# Substitutions in a nanobody against a clostridial putative sterol carrier protein

Target, a putative sterol carrier protein from Clostridia (possibly a single domain of it): MSVKEEIYSFCEKMNTDPGHMEDKDLTFQVNLKESGPIQMVIKDAQITVYEDCPHTPELTLTISDDDYSKLLKNQLNTTVGLMTGKVKVDRVDKALRLLEVVKQYY

Starting nanobody, numbered sequentially along the chain: QVQLVESGGGSVQAGGSLRLSCAASGSTASSYNKAWFRQAPGKGREGVAVILDRPYYADAVKGRFTISQDNAKNTLYLQMNSLKPEDTAMYYCAAFKTERDPNTGNLEITELYWGQGTQVTVSS

Predicted complex (target, then binder):
């Protein structure tokens, strides 16, 4: 399964149980080192994927495809990854808030 | 609360060395994990080195940078050798706490404080 397929599958799971996304509105972009940029929008307790990245993101992450796949599977040490540059973010505070939502769906 | 003040930045030619310091203050400062981050103009902030159970380094700096601390002085250091123009950035000290999330098993950051940064400029 490609990392893009994993993203869609994860977002479908989030939309099936949307309560953890209440009051968590955020536009974020993942710059996948191998597959290129992909954008997600959490709004009104729904998450939507945009491969064409049409909006200005509030948070941008840069990460390899493999590491993002591991992150979605709860297989990445996100604290060490952040502290050693495996995950690069422009807003560390917003990245931590997003992780609080994502971890509810492991 | 933790306050962090970086020093030791400056301009140096490629191949040179600098030693950064971060003075941590506050009654609980010694209980925080500490790390160095950097941010180049127009880029996101990225981790450089951290002390947890042992030192960890970004791949770009392994073998060139050494993180250390003096617990008696609540001071974190970054020895930077063999500097390259790509190392040019504002360097920030960070202090953070973690807790293990029982549902995920991960150590997750629960508090994070930043210093104001110290500029490092490496010319060719």
């Amino acid at each position: 399964m490609s990392v893009k397929e994993e993203i869609y599958s994860f977002c479908e799971k989030m939309n099936t149980d949307p309560g953890h996304m209440e009051d968590k509105d955020l536009t974020f972009q993942v710059n996948l080192k191998e597959s290129g940029p992909i954008q997600m929008v959490i709004k009104d307790a729904q998450i939507t994927v945009y491969e064409d990245c049409p909006h200005t993101p509030e948070l941008t992450l840069t990460i390899s495809d493999d590491d993002y796949s591991k992150l979605l599977k709860n297989q990445l040490n996100t604290t060490v990854g952040l502290m050693t540059g495996k995950v690069k973010v422009d807003r560390v505070d917003k990245a931590l808030r997003l992780l609080e939502v994502v971890k509810q769906y492991y | 609360q933790v306050q962090l003040v970086e020093s030791g930045g400056g301009s140096v030619q490629a191949g040179g060395s600098l030693r950064l310091s971060c003075a941590a203050s506050g009654s609980t400062a010694s209980s925080y994990n500490k790390a160095w981050f950097r941010q180049a103009p127009g880029k996101g902030r990225e981790g450089v080195a951290v002390i947890l159970d042992r030192p960890y380094y970004a791949d770009a700096v392994k073998g060139r940078f050494t993180i250390s601390q003096d617990n008696a002085k609540n001071t974190l250091y970054l020895q930077m050798n063999s500097l390259k123009p790509e190392d040019t950035a504002m360097y920030y000290c960070a202090a953070f706490k973690t807790e293990r999330d029982p549902n995920t098993g991960n150590l997750e950051i629960t508090e994070l404080y930043w210093g104001q940064g110290t500029q490092v400029t490496v010319s060719s």

All structures and outcomes here are computed predictions, and none has been measured.

## Ile109His/Leu112Tyr

In the binder's CDR3, Ile109 lies against target Thr79, Met83 and Leu96, and Leu112 against Val92. Given these substitutions, the variant is expected to fall far short of the reference, the best design so far. No reliable pose emerges. Larger, more polar rings may fit this hydrophobic surface poorly.

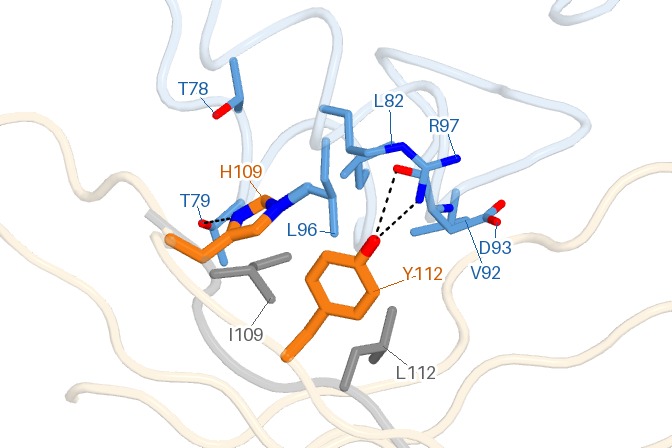
Ile109His/Leu112Tyr near target Thr79, Leu82, Val92 and Leu96, with old side chains gray, new ones orange and target residues blue. Only one of the repeated predictions is pictured each time, with dashes for its possible hydrogen bonds; the text goes by what most predictions agree on, which may be fewer bonds.

## Tyr56Trp/Thr104Leu

Binder Tyr56, in CDR2, grazes target Thr84. Thr104, in CDR3, contacts target Lys103 and Tyr106 and hydrogen-bonds to Asn74 through its backbone. With this pair, the binder is predicted to bind much less avidly. Its placement is uncertain, and either enlargement could be responsible.

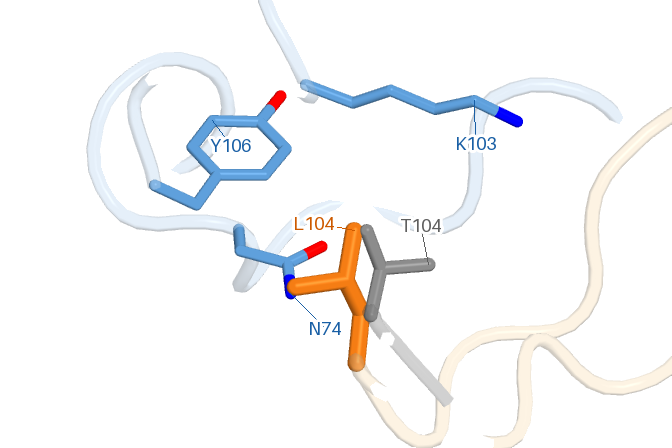
Thr104Leu beside target Asn74, Lys103 and Tyr106.

## Thr104Tyr

Binder Thr104 alone is replaced, at its site beside target Asn74, Lys103 and Tyr106. Taken on its own, the substitution appears to disfavor binding in the model. Tyrosine rests on Asn74 and Tyr106 but loses the hydrogen bond and the Lys103 contact, suggesting that bulk displaces this part of the loop.

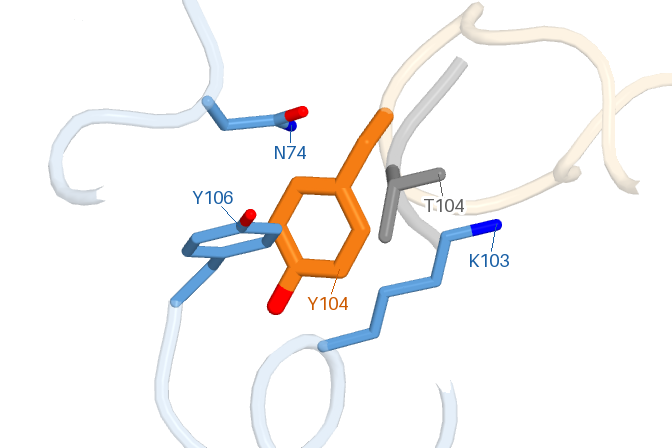
Thr104Tyr beside target Asn74, Lys103 and Tyr106.

## Asp101Gln

Binder Asp101, in CDR3, forms a salt bridge with target Lys103. After this substitution, the binder ends up with weaker predicted binding. Glutamine only brushes Lys103, and binder Thr104 loses its contacts too. The longer, neutral side chain probably unsettles the loop.

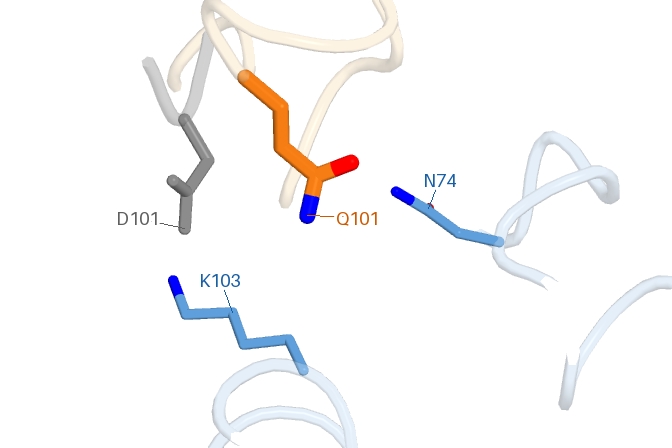
Asp101Gln with target Asn74 and Lys103.

## Leu107Gln/Leu112Ile

In CDR3, the backbone of binder Leu107 hydrogen-bonds to target Thr79, while Leu112 contacts Val92. Given both substitutions, the variant is expected to surpass the reference, and it takes over that role. Gln107 keeps the bond, Ile112 shifts lightly toward target Met83 and Leu96, and binder Gly47 gains a backbone bond with target Gly85. The binder may be better seated, though neither substitution can be credited separately.

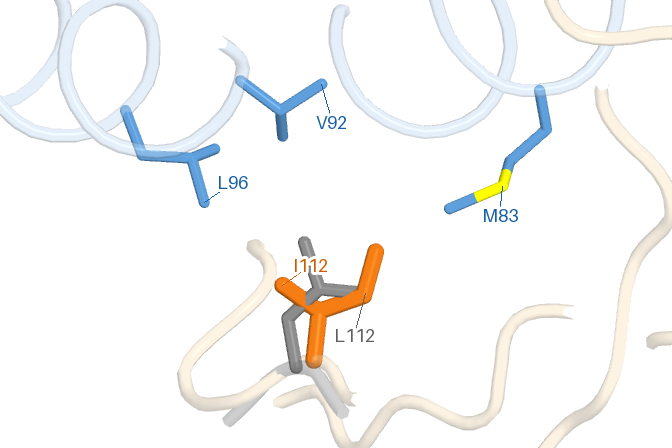
Leu112Ile among target Met83, Val92 and Leu96.

## Thr104Ser/Gly105Val/Glu108Trp

Within the binder's CDR3, Thr104 touches target Asn74, Lys103 and Tyr106, Gly105 has no lasting contact, and Glu108 now hydrogen-bonds to Thr78. With these substitutions, the binder is predicted to bind more avidly, and all three are carried forward.

Ser104 hydrogen-bonds to target Asn74, as does binder Asp101. Val105 covers target Gln75 and Leu76, and its backbone bonds to Asn77. Trp108 lies across target Leu99, Lys103 and Tyr106. Added nonpolar burial beside well-placed polar groups plausibly explains the joint gain.

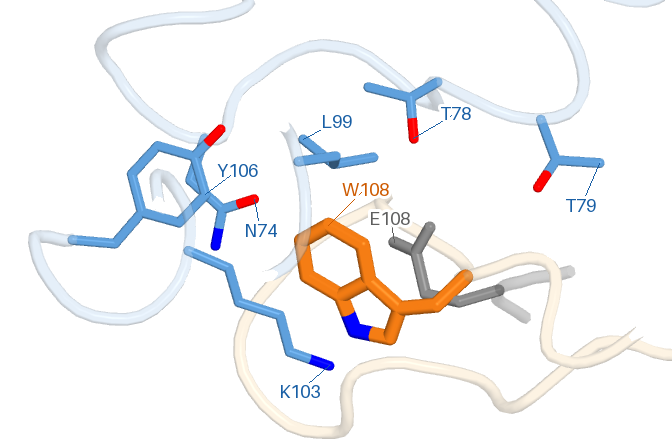
Glu108Trp near target Thr78, Leu99, Lys103 and Tyr106.

## Val50Trp

Binder Val50, in CDR2, rests on target Met83. By itself, this substitution appears to disfavor binding in the prediction. Tryptophan reaches both Met83 and Thr84, but binder Val48 loses its backbone bond with Met83, and Tyr56 leaves target Val80. The large ring probably holds neighboring residues away.

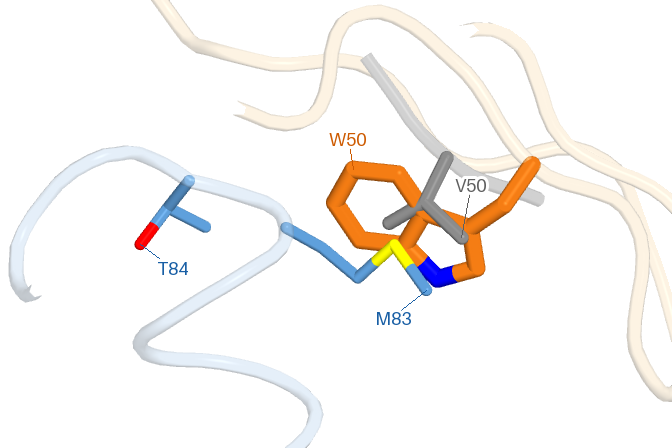
Val50Trp against target Met83 and Thr84.

## Tyr57Val/Thr98Ile/Trp108Lys

Binder Tyr57 (CDR2) and Thr98 (CDR3) skim target Thr84 and Thr79, respectively, while Trp108 covers Leu99, Lys103 and Tyr106. As for this combination, the binder ends up with far weaker predicted binding. Val57 and Ile98 remain marginal, and Lys108 contacts target Glu100 instead. Losing the broad aromatic contact is a likely cause, although it is not isolated.

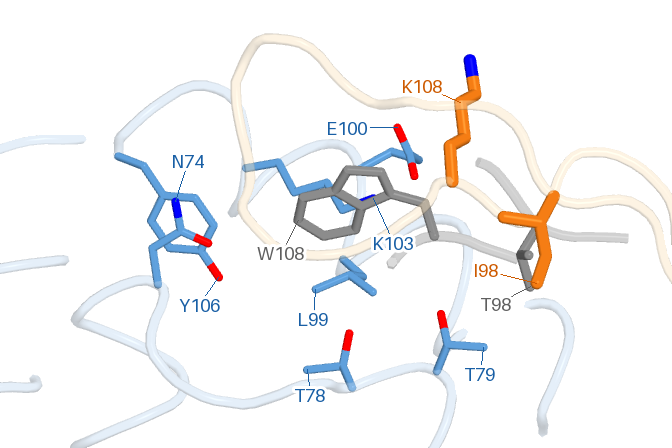
Trp108Lys and Thr98Ile with target Thr79, Leu99, Glu100, Lys103 and Tyr106.

## Val105Thr

Binder Val105 sits against target Gln75 and Leu76. Given threonine here, the variant is expected to bind less well than the reference. The backbone bond to target Asn77 survives, but the packing disappears. Since a hydroxyl replaces a methyl with little change in shape, nonpolar character seems to matter.

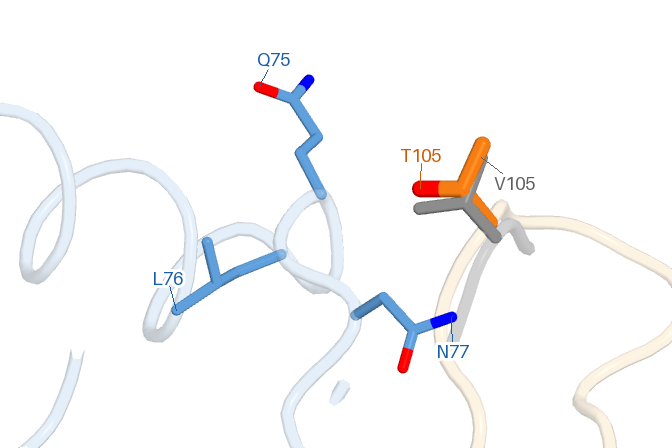
Val105Thr beside target Gln75, Leu76 and Asn77.

## Ile109Asn

Binder Ile109 fills the space among target Thr79, Met83 and Leu96. With asparagine, the binder is predicted to bind far less avidly. The new residue merely grazes target Glu100, and the pose shifts, breaking framework backbone bonds to target Met83 and Val89. An amide is probably costly to bury in this largely nonpolar site.

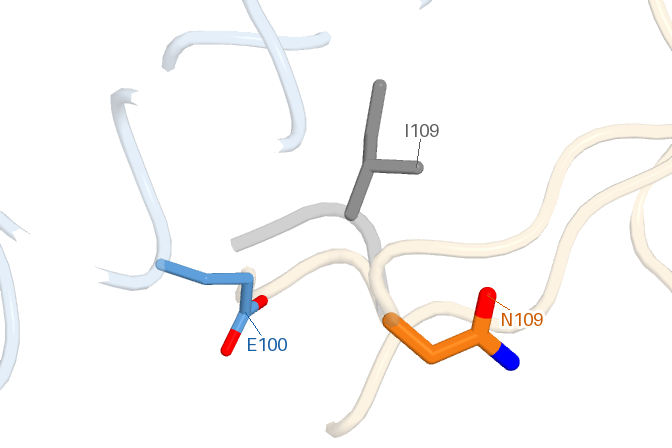
Ile109Asn near target Glu100, with the earlier binder superimposed on the new pose.

## Leu52Gly/Asp101Asn/Ile109Gln

Binder Leu52, in CDR2, lightly touches target Val80, Asp101 hydrogen-bonds to Asn74, and Ile109 contacts Thr79, Met83 and Leu96. Taken together, the substitutions appear to disfavor predicted binding strongly. The model finds no dependable arrangement, so contacts cannot explain the loss, though another amide at 109 is suspect.

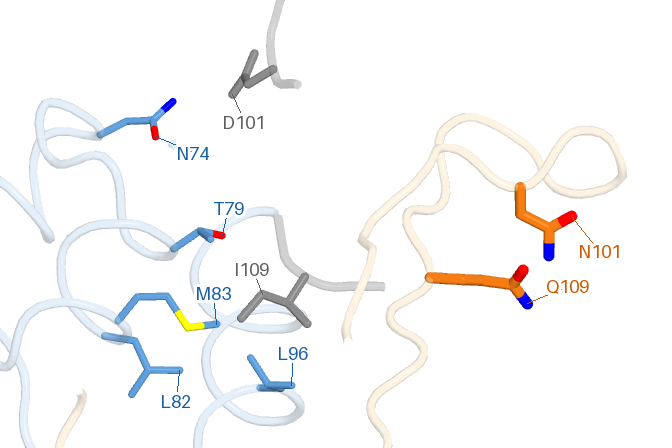
Ile109Gln and Asp101Asn near target Asn74, Thr79, Met83 and Leu96, with the variant superimposed on the earlier pose.

## Ile109Gln

Here only binder Ile109 changes, again beside target Thr79, Met83 and Leu96. The binder ends up binding much worse in the model. Glutamine still reaches Thr79 and Leu96 but loses Met83, and binder Glu46 gives up its salt bridge with target Lys88. This substitution could account for the preceding result alone, and it reinforces the case against an amide here.

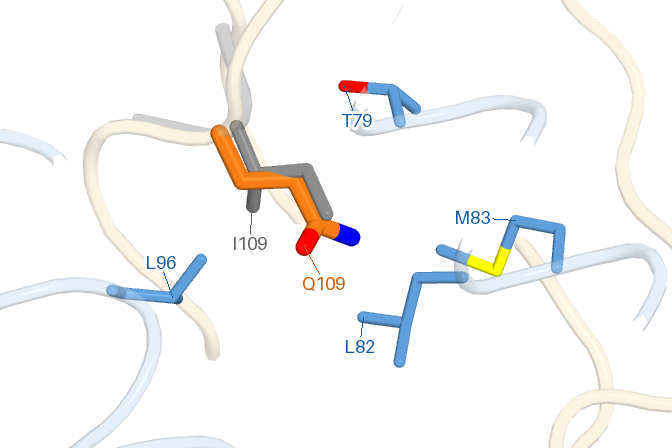
Ile109Gln among target Thr79, Leu82, Met83 and Leu96.

## Phe96Met

Binder Phe96, at the base of CDR3, presses on target Met83. Given methionine, the variant is expected to outperform the reference, which it replaces. Met96 itself only brushes target Thr79, but binder Ala35 now meets Met83, Leu52 meets Thr79, and the Gln107 backbone bonds to Thr78. Some framework contacts are lost. A slimmer, flexible side chain may let the surrounding residues settle closer.

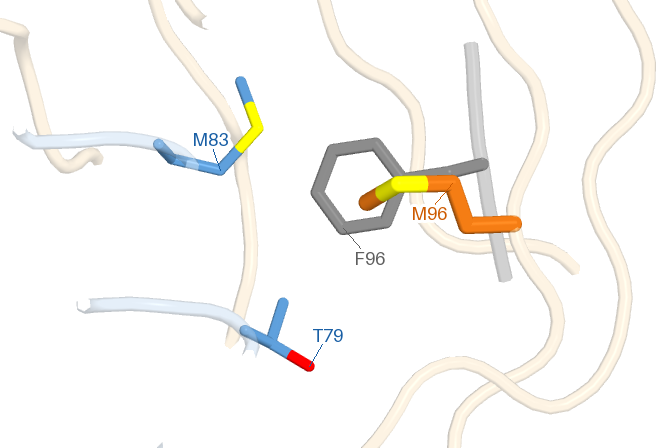
Phe96Met with target Thr79 and Met83.

## Asp101Ser

Binder Asp101 hydrogen-bonds to target Asn74. With serine, the binder is predicted to bind about as before, and the reference stays. Serine preserves the bond, suggesting that a short polar side chain suffices in this pose, without a charge.

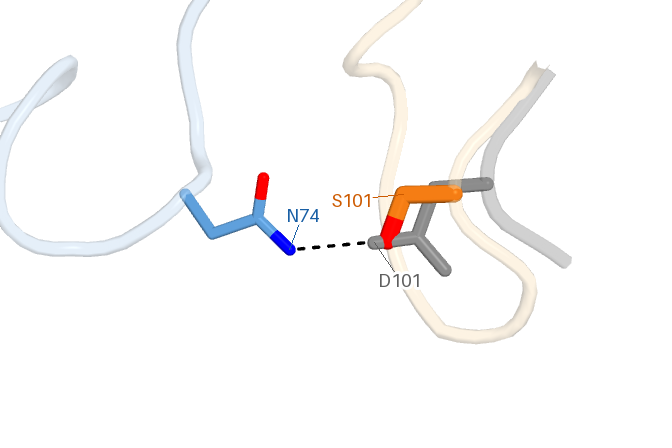
Asp101Ser beside target Asn74.

## Tyr57Phe/Ile109Ala

Binder Tyr57 grazes target Met83 and Thr84, while Ile109 now contacts Thr79 and Leu96. Taken as a pair, the substitutions appear binding-neutral in the prediction and are not retained. Phe57 stays peripheral. Ala109 still touches Leu96, and its backbone bonds to Thr79. At least in this background, shrinking 109 seems tolerable if it stays nonpolar.

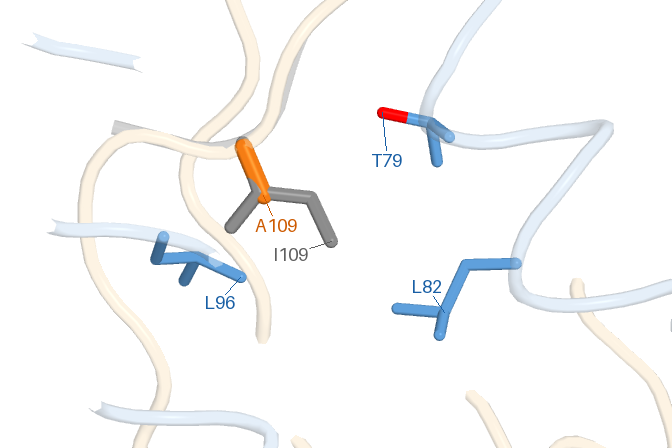
Ile109Ala among target Thr79, Leu82 and Leu96.

## Tyr56Phe

Binder Tyr56 lies against target Val80. As for this substitution, predicted binding ends up about where it was, leaving the reference unchanged. Phenylalanine keeps the contact, so the hydroxyl appears dispensable.

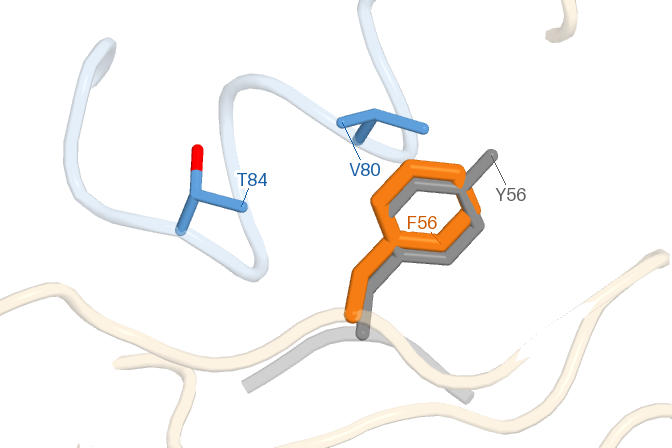
Tyr56Phe near target Val80 and Thr84.

## Tyr56Ile/Val105Gly

Binder Tyr56 covers target Val80, and Val105 covers Gln75 and Leu76. Given both substitutions, the variant is expected to fall short of the reference. Ile56 makes only glancing contact, Gly105 makes none that persists, and binder Ser104 and Asn106 lose bonds to target Asn74 and Thr78, respectively. Reduced packing and a looser loop may both contribute.

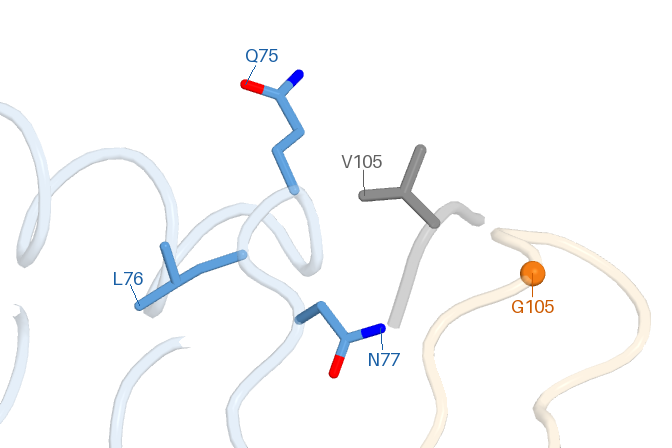
Val105Gly beside target Gln75, Leu76 and Asn77.

## Ile109Tyr/Thr110His

Binder Ile109 contacts target Thr79 and Leu96, while neighboring Thr110 skims Glu100 and Lys103. With this pair, the binder is predicted to bind less avidly. Tyr109 reaches target Leu82, Val92 and Leu96 and hydrogen-bonds to the Val92 backbone, while His110 stays marginal. Binder Ile112 loses Leu96, which hints at crowding, but the contacts do not clearly explain the decline.

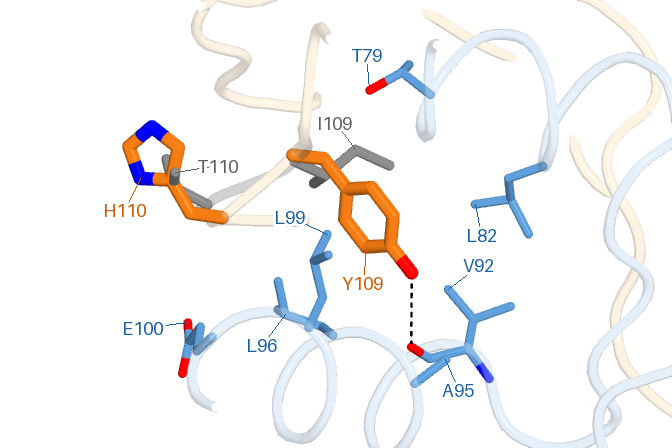
Ile109Tyr/Thr110His near target Thr79, Leu82, Val92, Leu96 and Glu100.

## Leu52Pro/Val105Phe/Thr110Ser

Binder Leu52 rests on target Thr79 and Val105 on Gln75 and Leu76, while Thr110 lightly touches Glu100 and Lys103. Taken together, the substitutions appear strongly unfavorable to modelled binding. Pro52 loses contact, and Phe105 and Ser110 barely reach the target. Proline may distort CDR2, and phenylalanine may be too large for valine's site.

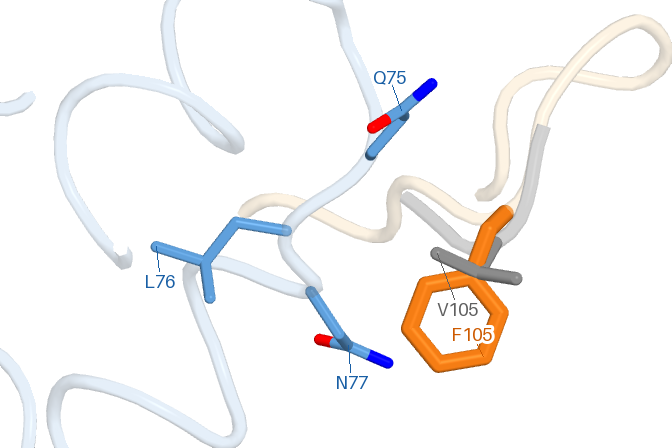
Val105Phe beside target Gln75, Leu76 and Asn77.

## What the target asks of a binder

The best design carries Phe96Met/Thr104Ser/Gly105Val/Leu107Gln/Glu108Trp/Leu112Ile. It has a confidently modelled interface and is predicted to bind far better than the starting nanobody.

Its sequence is: QVQLVESGGGSVQAGGSLRLSCAASGSTASSYNKAWFRQAPGKGREGVAVILDRPYYADAVKGRFTISQDNAKNTLYLQMNSLKPEDTAMYYCAAMKTERDPNSVNQWITEIYWGQGTQVTVSS

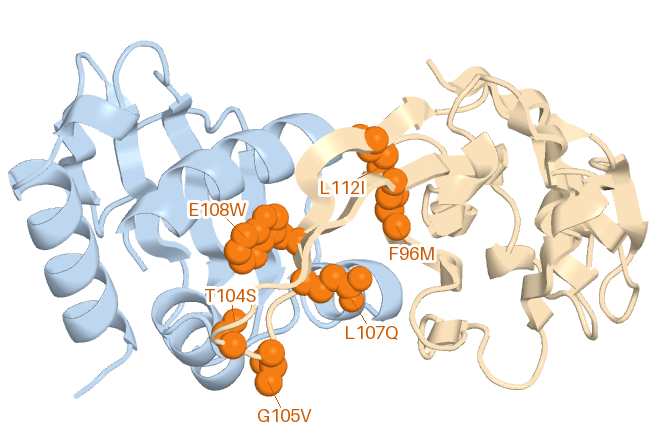
The final complex, with the target pale blue, the binder pale orange and side chains that differ from the start as orange spheres.

The predictions favor close nonpolar contact with the target's helices. Binder Ala35, Phe37 and Val50 gather around target Met83, Leu52 meets Thr79, and tyrosine or phenylalanine at 56 covers Val80. Binder Ile109 and Ile112 meet target Leu96, and Trp114 rests on Val92 while hydrogen-bonding to Asp93. Methionine is preferred to phenylalanine at binder position 96.

Along the rest of CDR3, the predictions favor short polar residues at 101 and 104, facing target Asn74, and valine at 105, against Gln75 and Leu76. Binder Asn106 and the Gln107 backbone supply hydrogen bonds around target Thr78 and Thr79. Tryptophan at 108, over target Leu99 and Lys103, belongs to the favored combination, although it is never tested alone.

The predictions argue against amides at binder position 109, bulky rings at 50 or 104, glutamine at 101 and threonine at 105. They favor side chains that fit without displacing their neighbors over those that simply reach more of the target.